Biochemist: The target is a DUF1795 domain-containing protein from Streptomyces, or possibly one domain of it: MPTADARNAFGYTLVIPPGWTRIPLKEGTQDAVKKIVDDAADRLSPDLPRDKVADARLELYRRLNASVKEARQRDGVDLYLPVEPMHGLLIAASIIVTKPETAQRDGVTRHDVLTQLLAGATDSEPAEVDGAAAVRKARTVPADPAKGVEAPSRHVDYVVQVPSNGADSGWLVVSFSTLGDGDPEGDFTEILVELFDAVMTTFRWRTE

The starting binder is an antibody Fv, numbered sequentially along each chain: VH: QVQLTESGPGLVAPSQSLSITCTVSGFKLTSHSVHWVRQPPGKGLEWLVVIERASRTKYNSALKSRLSISKDNSKSQVFLKMNSLQTDDTAMYYCARLGDDNYWGQGTTLTVSS VL: DIELTQSPATLSVTPGDSVSLSCRASQSIDVLLHWYQQKSHESPRLLIKYAKTLDSGIPSRFSGSGSGTDFTLSINSVETEDFGMYFCQQSLTWPLTFGGGTKLEIK

How does it sit?

Structural biologist: Every pose and outcome here is a structure prediction model's judgment, with no experiment behind it. I mark binder residues VH or VL; the rest are the target's. VH lies along an acidic stretch running from D123 into a strand that carries E125 and E128. VL reaches the helix bearing R110, H111 and L118, and neighbouring W171. This design is our first reference.

Biochemist: What does VH S33T with VL D30S do?

Structural biologist: Predicted binding is far weaker, with no reliable pose. In the reference, VH S33 in CDR-H1 hydrogen-bonds to E125, while VL D30 in CDR-L1 forms a salt bridge with R110. Threonine's extra methyl may crowd the first site, and serine cannot supply the charge at the second.

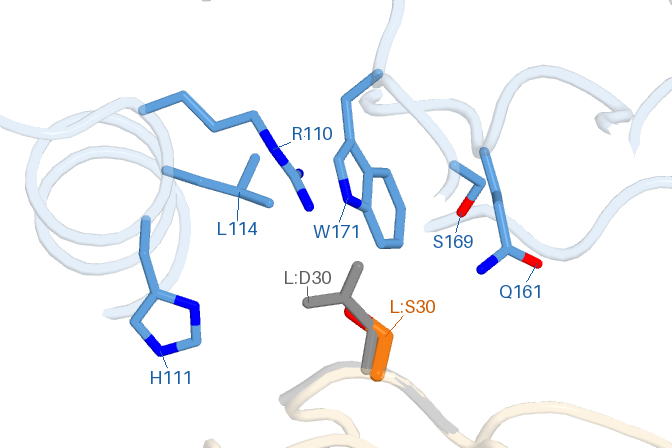
VL D30S on the reference pose near R110 and W171, with the old side chain gray, the new one orange and target residues blue. In every panel, a dashed line is a polar contact in that particular model; the text follows the consensus of the predictions, so the two can differ.

Biochemist: And VH R53M with VL S28G?

Structural biologist: A large predicted loss, and the model cannot place the binder. VH R53 in CDR-H2 bridges E125 and D197, which uncharged methionine cannot do. VL S28 only grazes A167, so I suspect the arginine edit, though glycine could also loosen CDR-L1.

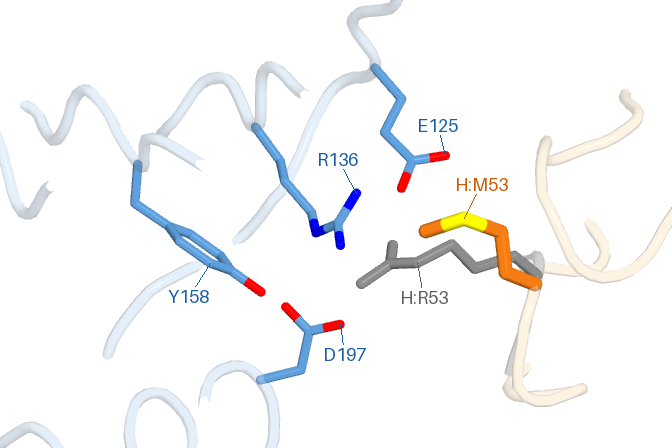
VH R53M on the reference pose, near E125, R136 and D197.

Biochemist: What about VH R53K with VL Y50L?

Structural biologist: This mutant is much less likely to bind, by the model, and has no settled pose. Lysine keeps the charge but lacks arginine's forked tip for spanning two carboxylates. Leucine also removes the CDR-L2 ring resting on L118, so either edit could be responsible.

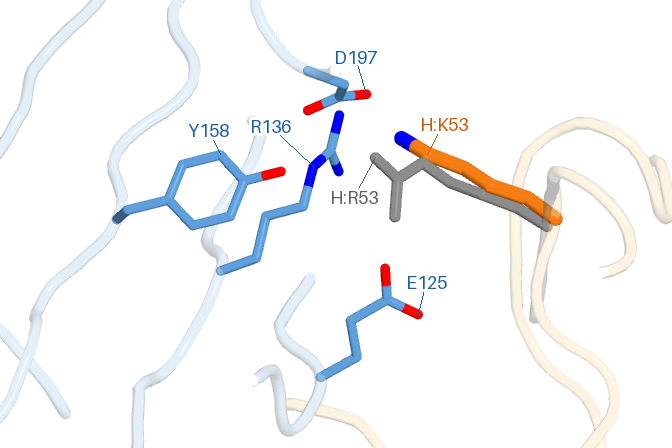
VH R53K on the reference pose, near E125 and D197.

Biochemist: How about VH E52Q with VH G99S?

Structural biologist: It is predicted to bind better and becomes the reference. VH E52 only brushed P126, whereas glutamine hydrogen-bonds to E125 and removes a negative charge facing an acidic surface. In CDR-H3, serine packs against D123 where glycine hardly reached S124. Both may contribute, although VL D30 loses its hydrogen bond to W171.

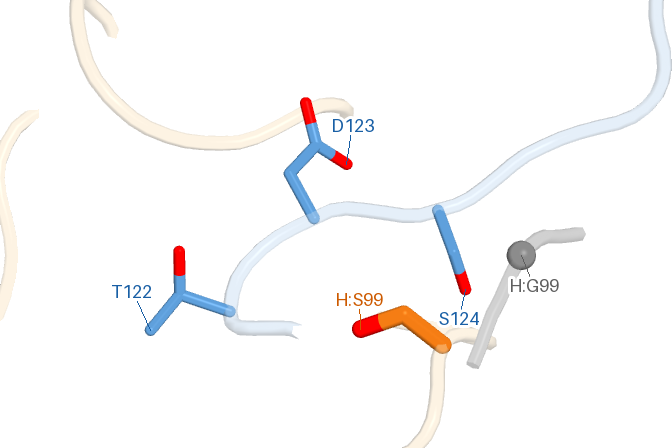
VH G99S beside T122, D123 and S124.

Biochemist: What happens with VH K58Y and VL L92F?

Structural biologist: A predicted gain, so both edits carry into a new reference. Neither lysine nor tyrosine at VH 58 holds a steady contact in this comparison. Phenylalanine in CDR-L3 sits against A133, as leucine did. The ring may cover that spot more fully, but the contacts don't explain the gain.

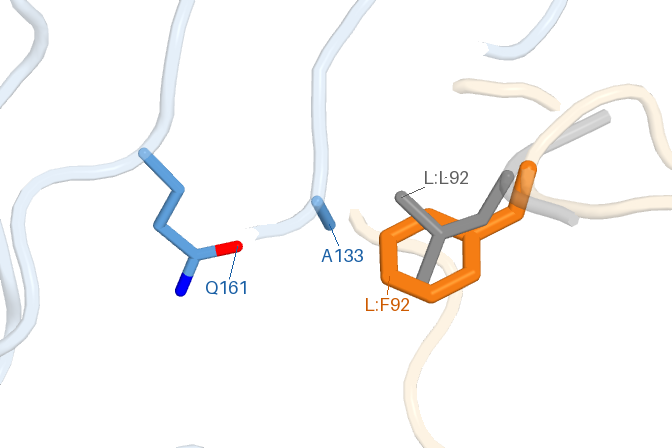
VL L92F near A133 and Q161.

Biochemist: Take VH D100S with VL T53V.

Structural biologist: Predicted binding is weaker, so the reference stays. Serine trades the aspartate's hydrogen bond with S124 for bonds to the backbone of G120 and T122. Valine in CDR-L2 packs on A119, where threonine only skimmed T115. These reasonable-looking contacts leave the loss unexplained.

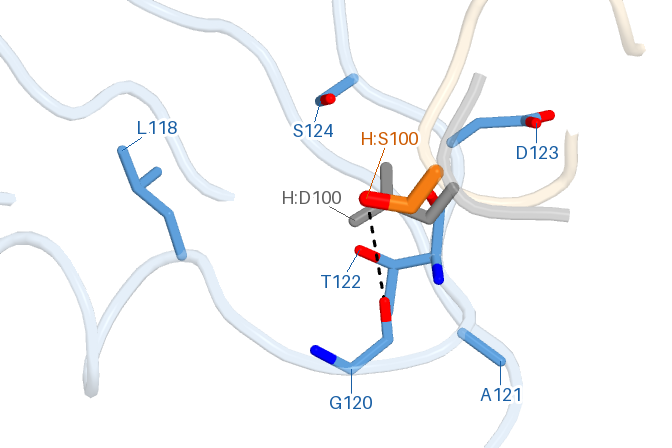
VH D100S near G120, T122 and S124.

Biochemist: And VH S99D with VH D101N?

Structural biologist: The pair is predicted to bind worse. Aspartate at VH 99 gives up serine's hydrogen bond to the S124 backbone and sits close to D123, probably repelling it. VH 101 moves its packing from T122 to A121, and VH R53 loses a salt bridge that the reference makes with E190.

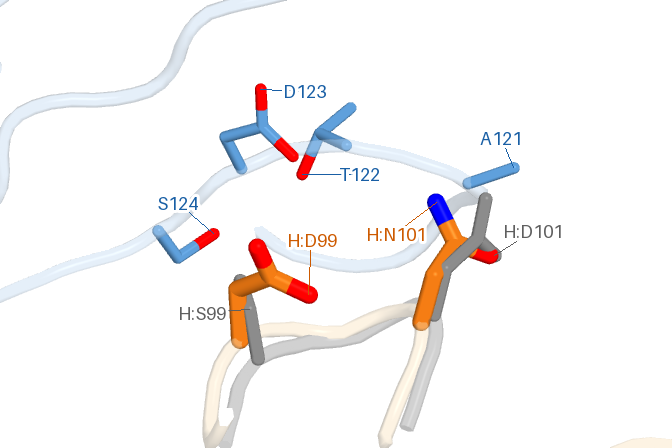
VH S99D and VH D101N along A121 to S124.

Biochemist: What about VH S33F with VH S99D?

Structural biologist: The predicted loss is large, and the binder docks differently. Phenylalanine lies across T122 to E125 but cannot replace serine's hydrogen bond to E125. The aspartate keeps just a glancing contact with T122. Both edits remove small hydroxyl side chains, which this stretch seems to suit.

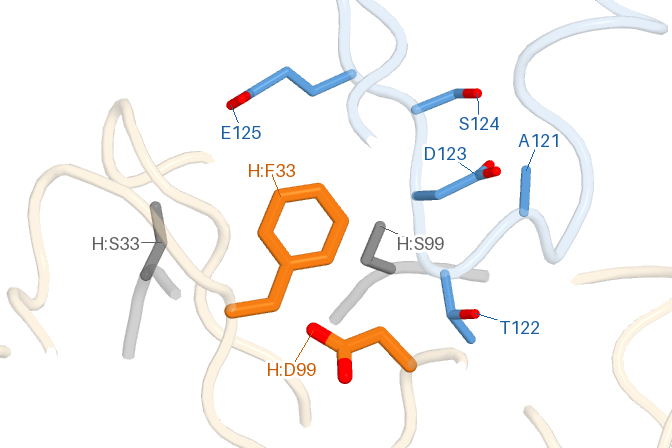
VH S33F and VH S99D near T122 to E125.

Biochemist: How does VL D30S with VL L32I fare?

Structural biologist: It is predicted to bind far worse, with no dependable pose. Serine again removes the charge that pairs with R110. VL L32 packs on V135, and isoleucine, branched nearer the backbone, may fit there differently.

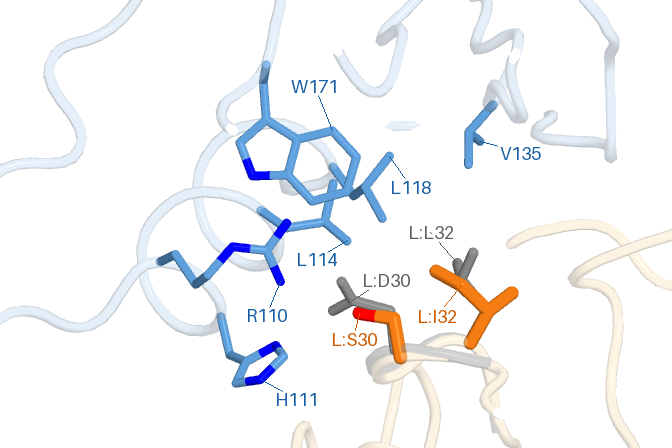
VL D30S and VL L32I on the reference pose, near R110, V135 and W171.

Biochemist: And VH S31N with VL L96N?

Structural biologist: Binding is much less likely, by the model, which finds no convincing placement. In the reference, VH S31 in CDR-H1 hydrogen-bonds to E190, and VL L96 in CDR-L3 packs on P126. A polar amide may be a poor partner for that proline ring, but the two edits cannot be separated.

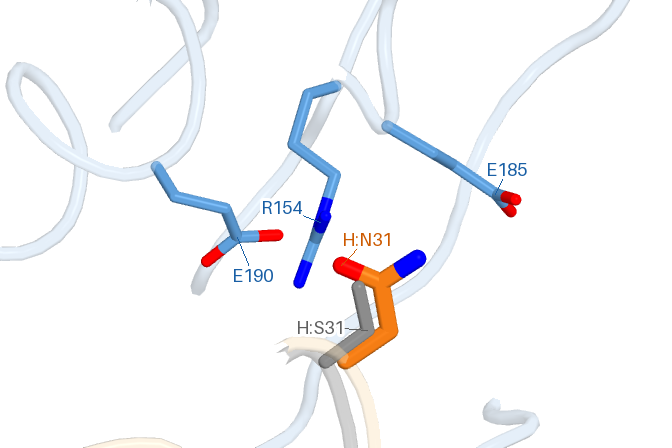
VH S31N on the reference pose, near R154, E185 and E190.

Biochemist: What of VH S31D with VL Y50F?

Structural biologist: That gives a predicted loss. Aspartate replaces the hydrogen bond to E190 with likely repulsion from E185 and E190. Phenylalanine still rests on L118 but lacks the hydroxyl that bonded to S124.

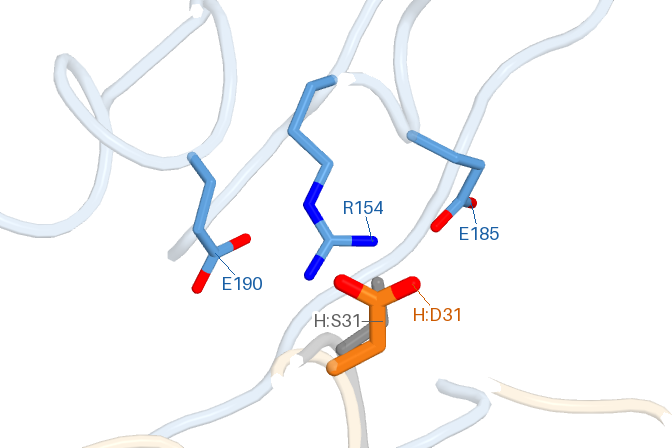
VH S31D near E185 and E190.

Biochemist: What about VH S31T with VH D100S?

Structural biologist: Predicted binding is stronger, and this becomes the reference. The pose shifts: threonine leaves E190 and just brushes E125, and VH Q52 loses its bond to E125. Serine at VH 100 now bonds to D123 and S124 through side chain and backbone, while VH H32 gains a bond to D123. Shedding a negative charge there plausibly helps, but the same edit accompanied a predicted loss with VL T53V, so context seems to matter.

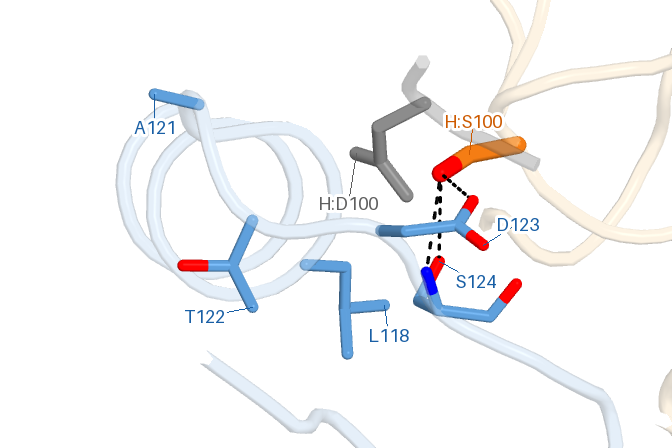
VH D100S beside D123 and S124.

Biochemist: And VH T31H with VL D30N?

Structural biologist: The model rates it far less likely to bind and offers no trustworthy pose. Histidine adds bulk where threonine scarcely met E125. Asparagine resembles aspartate in shape but cannot form the R110 salt bridge. As with serine, the missing charge is a suspect, though never tested alone.

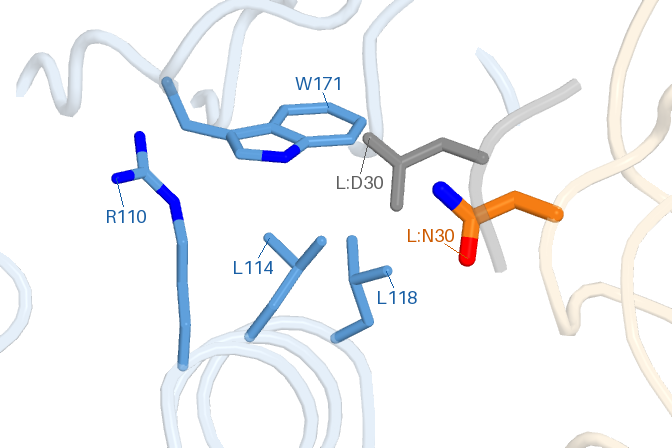
VL D30N near R110 and W171.

Biochemist: How about VH S99A with VL L96V?

Structural biologist: A large predicted loss, with a shifted pose. Alanine cannot make serine's hydrogen bond to D123, and valine grazes A121 instead of P126. VH H32 also loses its bond to D123, and VH R56 its salt bridge with E128. The hydroxyl may help hold this network in register.

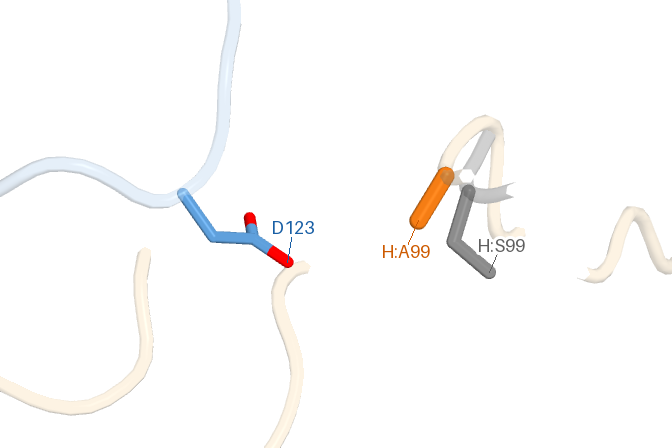
VH S99A beside D123, with the old binder laid onto the new pose.

Biochemist: What does VL Y50K with VL T53V do?

Structural biologist: Predicted binding is much weaker, and no clear pose emerges. Tyrosine covers L118, A119 and V135 while bonding to S124, and a flexible, charged lysine probably suits that nonpolar patch poorly. Valine also removes a hydroxyl from the residue lying on A119.

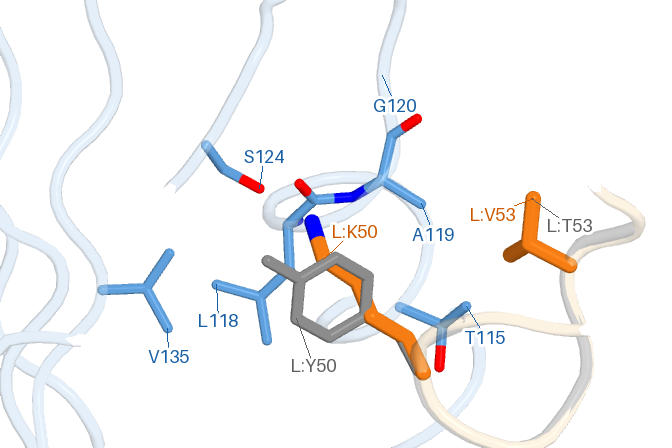
VL Y50K and VL T53V on the reference pose, near L118, A119 and V135.

Biochemist: And VH Y58D with VL L32N?

Structural biologist: It is predicted to bind much worse, in a different pose. VH Y58 hydrogen-bonds to E128 in the reference, and aspartate would bring a like charge toward it. VL L32 lightly touches L118, A133, V135 and W171, nonpolar surroundings for an amide. Neither replacement keeps a steady contact.

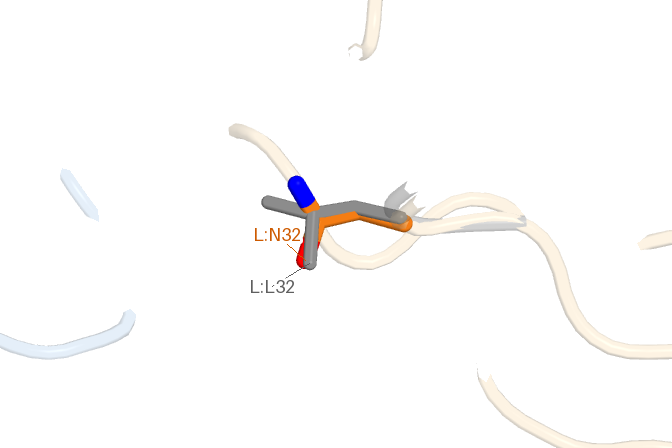
VL L32N, with the old binder laid onto the new pose and no target residue near enough to draw.

Biochemist: Which design is best overall?

Structural biologist: The one carrying VH S31T, E52Q, K58Y, G99S and D100S, plus VL L92F. It is predicted to bind far better than the start, with a confidently modelled interface: VH: QVQLTESGPGLVAPSQSLSITCTVSGFKLTTHSVHWVRQPPGKGLEWLVVIQRASRTYYNSALKSRLSISKDNSKSQVFLKMNSLQTDDTAMYYCARLSSDNYWGQGTTLTVSS VL: DIELTQSPATLSVTPGDSVSLSCRASQSIDVLLHWYQQKSHESPRLLIKYAKTLDSGIPSRFSGSGSGTDFTLSINSVETEDFGMYFCQQSFTWPLTFGGGTKLEIK

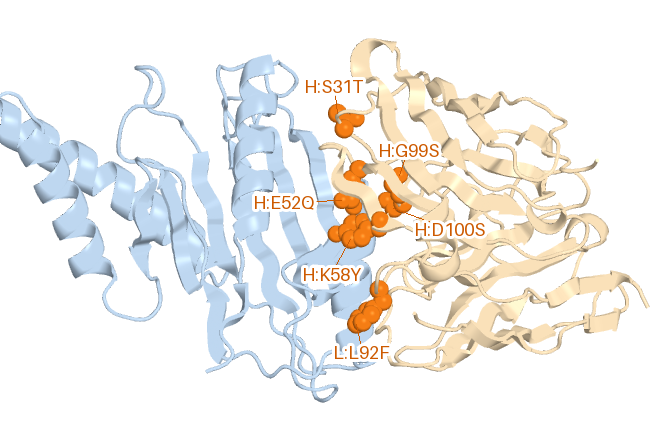
The final complex, with the target pale blue, the binder pale orange and side chains that differ from the start as orange spheres.

Biochemist: So what does this target want from a binder?

Structural biologist: Along D123 to E125, the predictions favor small hydrogen-bonding side chains: serines at VH 33, 99 and 100, supported by VH H32. Arginines at VH 53, 56 and 97 pair with D197, E128 and D123, respectively, and VH Y58 also bonds to E128.

In VL, they favor aspartate at 30 for R110, tyrosine at 50 for both the L118 patch and S124, and aromatics at 92 and 94 over A133 and P126. Leucines at VL 32 and 96 look worth keeping.

They argue against new acids at VH 31, 58 or 99, bulk at VH 33, replacing VH R53 and neutralizing VL D30. Since every edit came paired with another, each single-position preference remains an inference.